The surface of the target that the binder covers is part greasy and part charged. Strands supply aromatic and aliphatic side chains alongside several acids, helix residues add another greasy patch, and a loop rich in bulky residues borders the site. The target is ribosomal silencing factor RsfS from Bacillota, possibly a single domain of it. The binder is a nanobody of 113 residues, numbered here sequentially along the chain.

Target sequence: MWMSELLQVVVNAVDDKKANQILVLDMHEVNPWIDYFVVCDAQSLRQVHAIADNAVEQAEKAGFYVDHVEGGEESDWLLVDCGSVVVHVFSADARQVYQLERLWADKIVKR

Starting binder sequence: DVQLQASGGGSVQAGGSLRLSCVASQNISLFLYMGWYRQVPGSQRERVALILLVPALYAGSVEGRFTISRDNAKNSIYLQMNNLKPEDSAVYYCRARSRNGYWGQGTQVTVSS

Co-folded model of the target and the binder:
Amino acid sequence: MWMSELLQVVVNAVDDKKANQILVLDMHEVNPWIDYFVVCDAQSLRQVHAIADNAVEQAEKAGFYVDHVEGGEESDWLLVDCGSVVVHVFSADARQVYQLERLWADKIVKR
Amino acid sequence: DVQLQASGGGSVQAGGSLRLSCVASQNISLFLYMGWYRQVPGSQRERVALILLVPALYAGSVEGRFTISRDNAKNSIYLQMNNLKPEDSAVYYCRARSRNGYWGQGTQVTVSS
Repeated sequence: MWMSELLQVVVNAVDDKKANQILVLDMHEVNPWIDYFVVCDAQSLRQVHAIADNAVEQAEKAGFYVDHVEGGEESDWLLVDCGSVVVHVFSADARQVYQLERLWADKIVKR
Repeated sequence: DVQLQASGGGSVQAGGSLRLSCVASQNISLFLYMGWYRQVPGSQRERVALILLVPALYAGSVEGRFTISRDNAKNSIYLQMNNLKPEDSAVYYCRARSRNGYWGQGTQVTVSS
């Protein structure tokens, strides 16, 4: 299945902040520079930012480099680039509009 | 390594338009993302627009006015900036994420009242 330490740290970080519908996409065959997307949502922009911030904090505490965070204060879609794992945190509404995981539905990691 | 060459900045009056270009030294079809960022002196660099494989993402302050686009044949991305405001004045930087993150040199945009 999975067992990258970075993936586990990130998934736990978003779950700790009560992210909804956490999905892991296996991106090894899609892009040579990324291993996984983690996709989740939350009900408020405040929670969206809290999830993203915790993903950054926990990845850095575990010794991983966070390359970049994409998205401003008003953004309903945040991207946290942790190198081989990229986290997408949506508002619930934005997730329904973009449906990012449908683009790669065949890459969803089954539990 | 990826080298990025940004261009198209300049001076324009409020309400005007500019188009920024960024040419990459490698095939951009394999990049995870590319984007435009801007910085005013004394502030952190902030994201303006990002293009993943799909879709595009914008800062709220520029949504509806700016459009990012990609031309894989020219290894380029563009930022069409319409209805420019003085608060859009900044140095604009292109960024690309391949194996690593890379930055281009900035291009100055100045919008006068």

No binding was measured: the structures and every effect described here are a model's predictions.

In the starting model, the binder's CDR1 meets the target's N31, I34, F37 and D81. Its CDR2 lies over the target's W77, L79, Y98, L103 and W104. In CDR3, the binder's R95 and R97 form salt bridges with the target's D67 and D81, while the framework residue R47 pairs with the target's E70. This design is the first baseline; a variant that ranks higher replaces it.

### Trial 1: V54E and P55E

Q: Two neighbors in the binder's CDR2 become glutamates, V54E and P55E. How does the pair compare with the starting design?

A: The pair ranks much higher and becomes the baseline. Before, the binder's V54 touches the target's L103, and P55 touches W77 and Y98. Afterwards E54 has no lasting contact, while E55 lies against L103. Nearby, the binder's R47 and L50 now reach the target's W77, and L52 trades W77 for F37. The fuller cover of W77 may help, but the two changes came together, so neither can be credited alone.

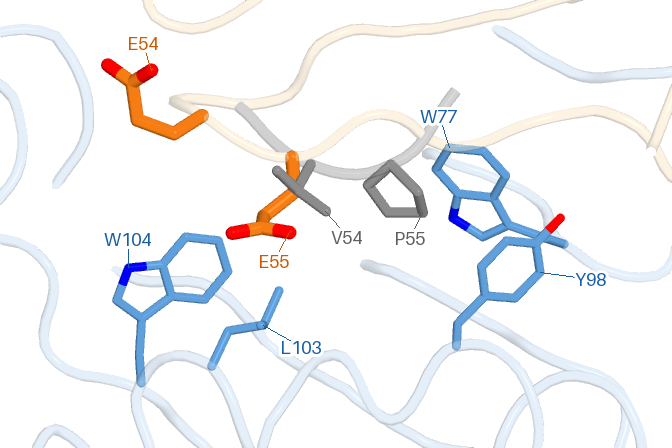
V54E and P55E near the target's W77, Y98, L103 and W104, with old side chains in gray, new ones in orange and target residues in blue. In every panel, a dashed line is a polar contact in that particular model; only those that persist from model to model count as bonds in the text.

### Trial 2: F31Y and R97H

Q: F31Y adds a hydroxyl in the binder's CDR1, and R97H swaps an arginine for a histidine in CDR3. What does the pair do?

A: Predicted affinity decreases sharply, and the baseline stays. In the baseline, the binder's F31 only grazes the target's N31. R97 does much more: it forms a salt bridge with D81, hydrogen-bonds to the backbone of W33 and G83, and rests on G83. The model settles on no reliable pose for the variant, so its new contacts cannot be read. Histidine is shorter and less reliably charged, which may weaken the hold on D81, but this pair cannot separate the two effects.

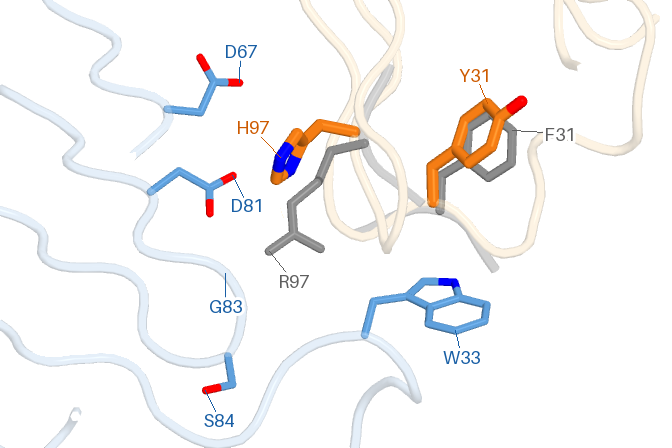
F31Y and R97H, laid onto the earlier design's pose, near the target's W33, D67, D81, G83 and S84.

### Trial 3: L57I

Q: In the binder's CDR2, L57I exchanges one aliphatic side chain for another of equal size. Does the branching matter?

A: Hardly; the change is predicted to be neutral, and the baseline is kept. Both the old leucine and the new isoleucine lie against the target's W77 and Y98. Elsewhere, the binder's L30 gains a contact with P32, and L50 loses its contact with W77. The likely reason for the tie is that size and greasiness are both preserved.

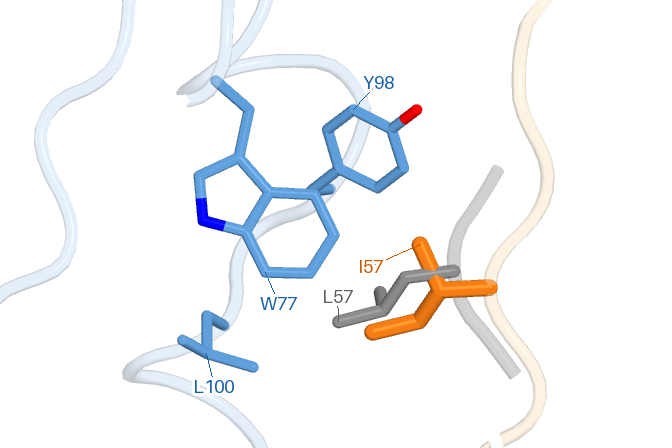
L57I near the target's W77, Y98 and L100.

### Trial 4: L30F

Q: L30F puts a larger, aromatic side chain in the binder's CDR1. Is the extra bulk useful?

A: The calculation sees no real difference, so the baseline is unchanged. The binder's backbone at position 30 hydrogen-bonds to the target's N31 and W33 with either residue. The binder's Y33 and R95 each gain a polar contact with the target's E70, with no clear gain in rank. Because the recorded contacts at position 30 come from the backbone, the side chain there may have some freedom.

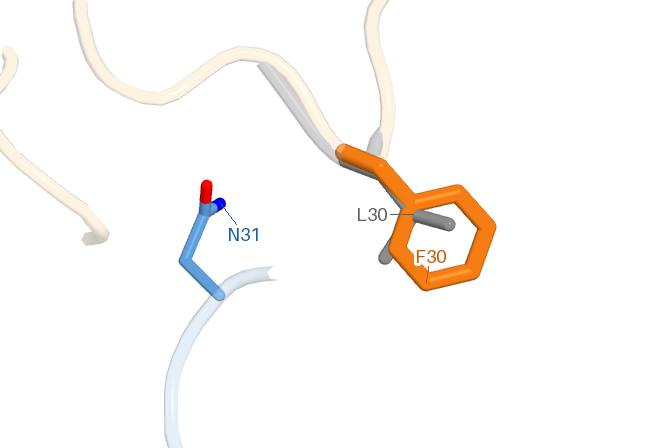
L30F near the target's N31.

### Trial 5: Y33A and E55Q

Q: Y33A strips a CDR1 tyrosine down to a methyl group, and E55Q removes the charge from a CDR2 glutamate. Can the binder afford both?

A: Not according to the model: the variant ranks far lower, and the baseline holds. Beforehand, the binder's Y33 hydrogen-bonds to the target's D81 and rests on it, while E55 touches L103. No dependable pose emerges afterwards. Alanine cannot make the tyrosine's side-chain hydrogen bond, which probably contributes, but the share owed to E55Q is unknown.

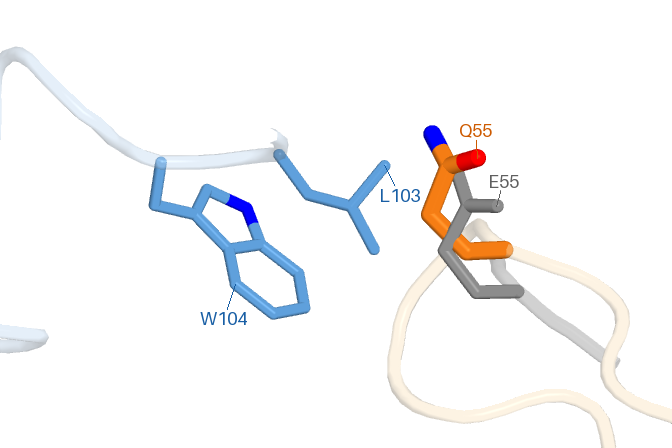
E55Q near the target's L103 and W104.

### Trial 6: L53S and R99Y

Q: L53S places a small polar residue in the binder's CDR2, and R99Y replaces a charged CDR3 side chain with an aromatic one. What follows?

A: The pair is strongly disfavored by the calculation and is not carried forward. In the baseline, the binder's L53 nestles among the target's V30, N31, F37 and W104, and R99 lies against W33. The variant yields no trustworthy pose. Serine is too small and polar to replace leucine's greasy contacts, a plausible cause, though R99Y may also play a part.

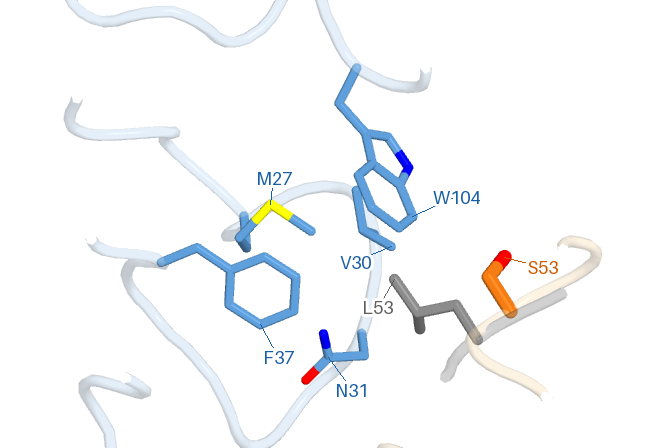
L53S near the target's M27, V30, N31, F37 and W104.

### Trial 7: L30A and Y33K

Q: Two CDR1 changes arrive together: L30A shortens one side chain, and Y33K swaps an aromatic residue for a positive charge. Does the lysine compensate?

A: No; the combination is predicted to be highly deleterious, and the baseline remains. The binding pose shifts. The backbone hydrogen bonds from the binder's position 30 to the target's N31 and W33 vanish. K33 leaves D81 and lies against W77 and L79 instead, while L32 gives up N31 and F37 for D81 and V86. Losing tyrosine's hydrogen bond to D81 may be costly, but the trial cannot divide the blame between the changes.

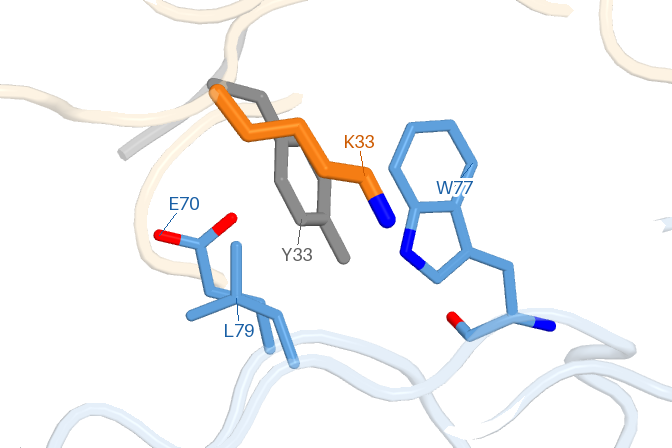
Y33K, with the old binder laid onto the new pose, near the target's E70, W77 and L79.

### Trial 8: A59S and R99Y

Q: R99Y returns in the binder's CDR3, now with A59S, which adds a small hydroxyl in CDR2. How does this pair fare?

A: It ranks lower, though not drastically so, and the baseline stays. The binder's A59 has only a marginal contact with the target's Y98, and S59 has no lasting one. At position 99, arginine and tyrosine both lie against W33. The contacts therefore explain little; loss of the arginine's charge is one possible factor. Since the drop is milder than in trial 6, L53S probably accounts for much of the damage there.

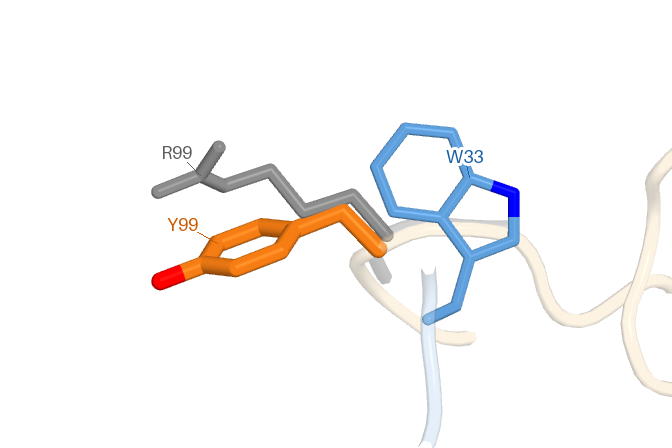
R99Y near the target's W33.

### Trial 9: F31Y

Q: F31Y is now tried by itself in the binder's CDR1. Is one added hydroxyl tolerated?

A: It is predicted to be severely deleterious, and the baseline is retained. The binder's F31 makes only a faint contact with the target's N31, and the variant gives no pose worth reading. Those contacts do not explain so large a fall; the added polarity is the only chemical difference. The result does show that F31Y alone is enough to spoil the prediction in trial 2, leaving R97H unjudged.

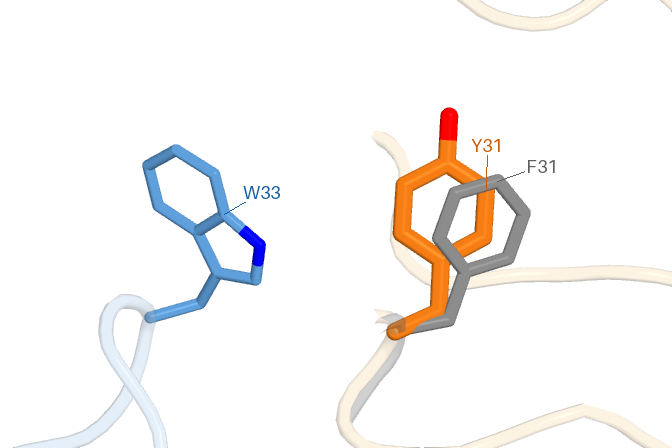
F31Y, laid onto the earlier design's pose, near the target's W33.

### Trial 10: L32F and L57I

Q: L32F enlarges a greasy CDR1 residue of the binder, alongside the L57I change in CDR2 seen earlier. Is there room for the ring?

A: Apparently not: predicted affinity decreases greatly, and the baseline does not move. The binder's L32 sits against the target's N31, I34 and F37, while L57 meets W77 and Y98. The model finds no convincing pose for the double variant. L57I alone is neutral on this same baseline, so L32F is the likelier culprit, perhaps because the ring is too large for leucine's place.

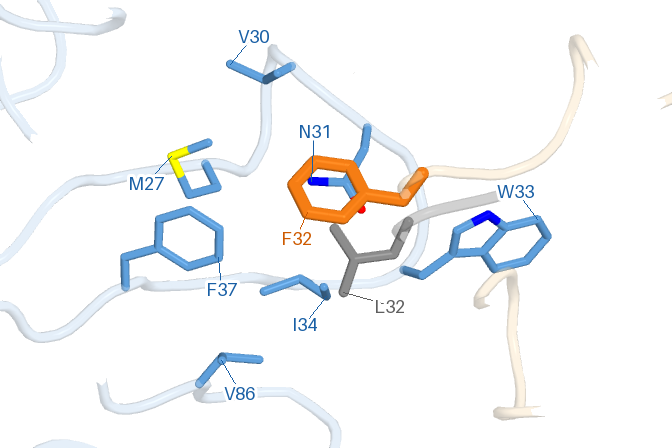
L32F near the target's M27, V30, N31, W33, I34, F37 and V86.

### Trial 11: G101E

Q: G101E gives a bare CDR3 glycine a long, negatively charged side chain. Can the interface accept it?

A: The calculation strongly disfavors it, and the baseline stands. The binder's G101 lies just within reach of the target's D67, and the glutamate variant has no reliable pose. Bringing a second negative charge close to D67 probably causes repulsion.

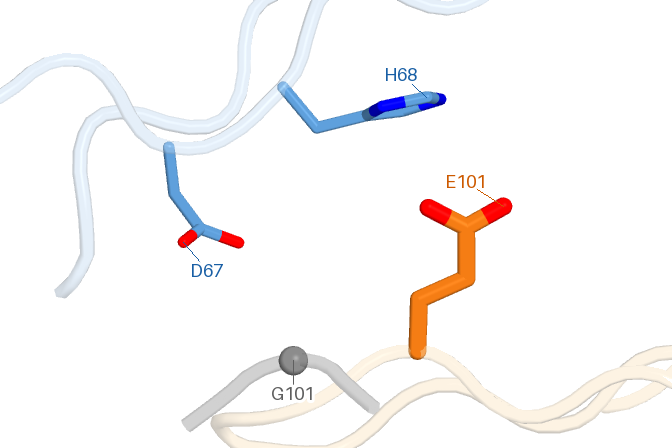
G101E near the target's D67 and H68.

### Trial 12: L30D

Q: L30D replaces a greasy CDR1 side chain of the binder with a short acidic one. What does position 30 make of it?

A: The change ranks higher and is carried forward as the baseline. The binder's backbone keeps its hydrogen bonds to the target's N31 and W33, and D30 also rests on P32. That extra contact may help a little, but no positively charged partner is recorded, so the gain is only partly explained.

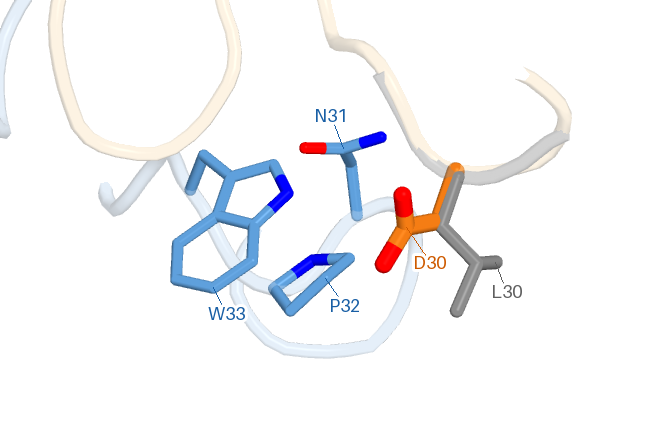
L30D near the target's N31, P32 and W33.

### Trial 13: L50F

Q: L50F puts an aromatic ring in the binder's CDR2, facing a target tryptophan. Does more surface mean a better rank?

A: It does not; the variant ranks lower, and the L30D design remains the baseline. The binder's L50 lies against the target's W77, while F50 covers both W77 and L79. The contact list grows as the prediction worsens, so it does not explain the result. The larger ring may simply fit less comfortably.

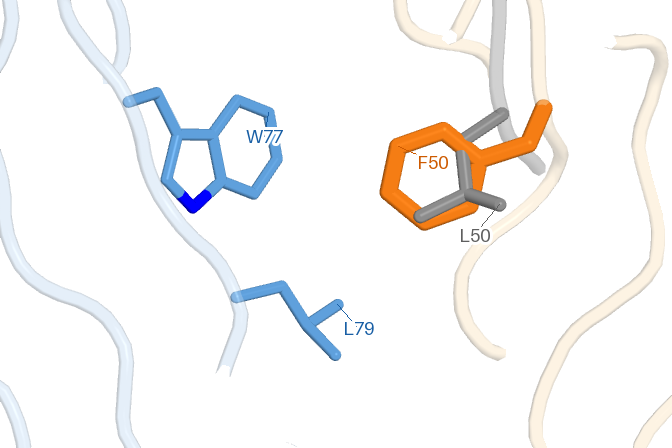
L50F near the target's W77 and L79.

### Trial 14: Y58P

Q: Y58P swaps a large aromatic residue for a rigid proline in the binder's CDR2. Is the tyrosine needed?

A: Seemingly not: the change is predicted to be beneficial and enters the baseline. With either residue, the binder's backbone at position 58 hydrogen-bonds to the target's Y98. The contacts are unchanged, so they do not account for the improvement. Proline's stiffness may help hold the loop in shape.

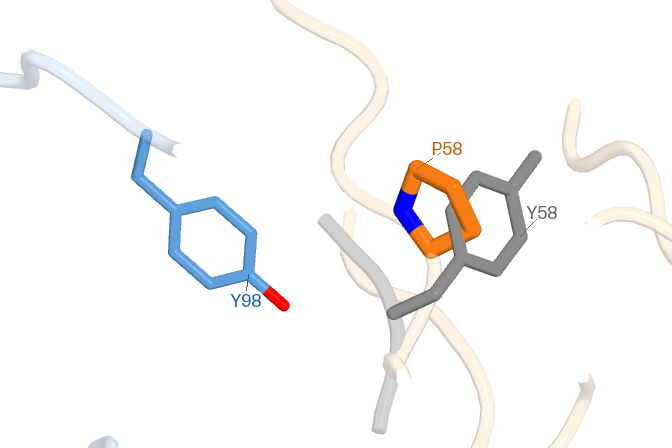
Y58P near the target's Y98.

### Trial 15: R97Q

Q: R97Q keeps a polar side chain in the binder's CDR3 but removes its positive charge. Is polarity sufficient?

A: The model says no, ranking the variant far lower, and the baseline is untouched. The binder's R97 has a salt bridge with the target's D81 and hydrogen bonds to the backbone of W33 and G83. Q97 has none of these and rests on H68 instead. The pose shifts, and D30 loses its contacts with N31, P32 and W33. Glutamine cannot form a salt bridge with D81, which is the likely root of the loss.

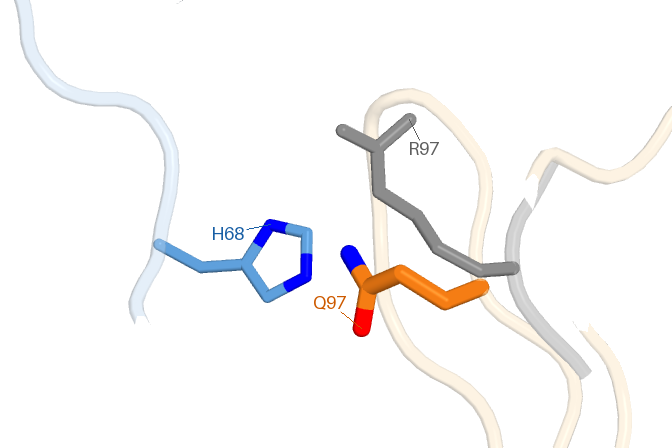
R97Q, with the old binder laid onto the new pose, near the target's H68.

### Trial 16: L32Y

Q: L32Y brings a ring and a hydroxyl to the binder's CDR1. Do they earn their place?

A: They are predicted to be strongly deleterious, and the baseline persists. The binder's L32 touches the target's N31, I34 and F37. Y32 keeps the first two, gains W33, V86 and a hydrogen bond to the backbone of G83, but loses F37. Meanwhile R97 loses its hydrogen bonds to the backbone of W33 and G83. As with L32F, the side chain is probably too bulky here.

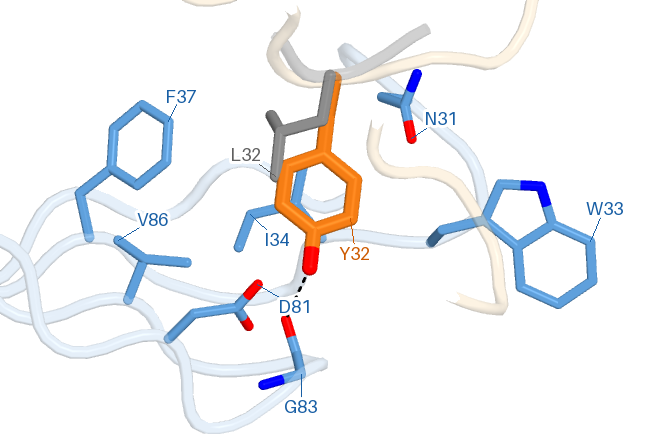
L32Y near the target's N31, W33, I34, F37, D81, G83 and V86.

### Trial 17: R99K

Q: R99K exchanges one long, positively charged CDR3 side chain for another. Does the binder notice?

A: Barely, if at all: the two rank about level, and the baseline is kept. Both the binder's R99 and its replacement K99 lie against the target's W33. Similar length and the same charge probably explain the tie.

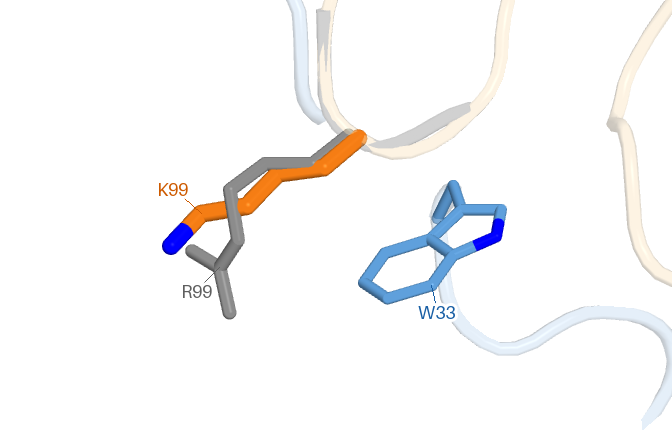
R99K near the target's W33.

### Trial 18: R95Y

Q: R95Y replaces a charged CDR3 residue of the binder with an aromatic one that can still hydrogen-bond. Is that a fair exchange?

A: Not in the calculation, where predicted affinity decreases markedly; the baseline stays. The binder's R95 forms a salt bridge with the target's D67 and rests on H68. Y95 keeps H68 and adds a hydrogen bond to it, but the salt bridge is gone. Losing that charge pairing is the likeliest reason.

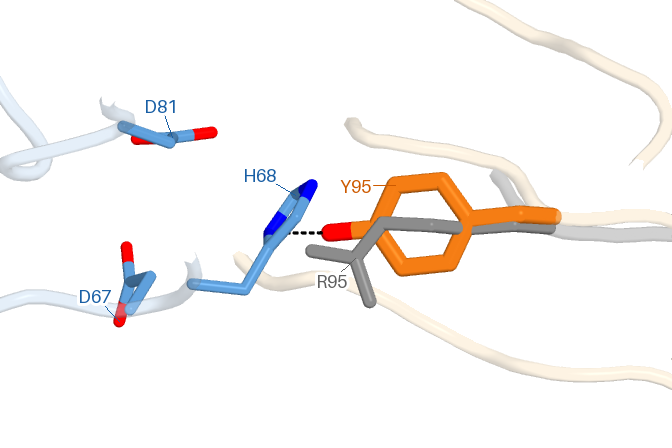
R95Y near the target's D67, H68 and D81.

### The design that emerges

The best-ranked design is the baseline left by trial 14, which carries L30D, V54E, P55E and Y58P. It ranks much higher than the starting design, and its modelled interface is confident.

Final binder sequence: DVQLQASGGGSVQAGGSLRLSCVASQNISDFLYMGWYRQVPGSQRERVALILLEEALPAGSVEGRFTISRDNAKNSIYLQMNNLKPEDSAVYYCRARSRNGYWGQGTQVTVSS

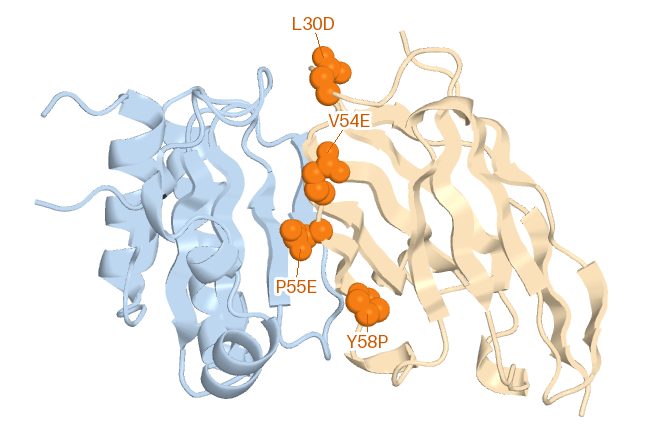
The whole final complex, with the target in pale blue, the binder in pale orange and the side chains that differ from the start as orange spheres.

### What this target wants from a binder

The predictions favor positive charge in CDR3 opposite the target's acids. The binder's R97 should stay arginine to hold D81, since glutamine fails there, and R95 should keep its charge for D67. Position 99 accepts arginine or lysine against W33; tyrosine appears only in losing pairs, so its own effect is unsettled. Avoid a negative charge at position 101, close to D67.

In CDR1, position 32 favors leucine over larger aromatic residues, and F31 is best left alone, although its contacts do not show why. Y33 appears valuable for its hydrogen bond to D81, but both replacements were tried alongside other changes. Position 30 works mainly through its backbone: phenylalanine is neutral and aspartate better, while alanine was never tested alone.

In CDR2, the greasy target surface favors medium-sized aliphatic side chains. Leucine at position 50 outranks phenylalanine, and position 57 takes leucine or isoleucine equally well. Leucine at position 53 is probably important, though serine was tested only in a pair. Glutamates at 54 and 55 are favored together, with their separate contributions unknown, and proline at 58 improves on tyrosine. More contacts do not guarantee a better rank: here, fit and well-placed charge seem to count for more.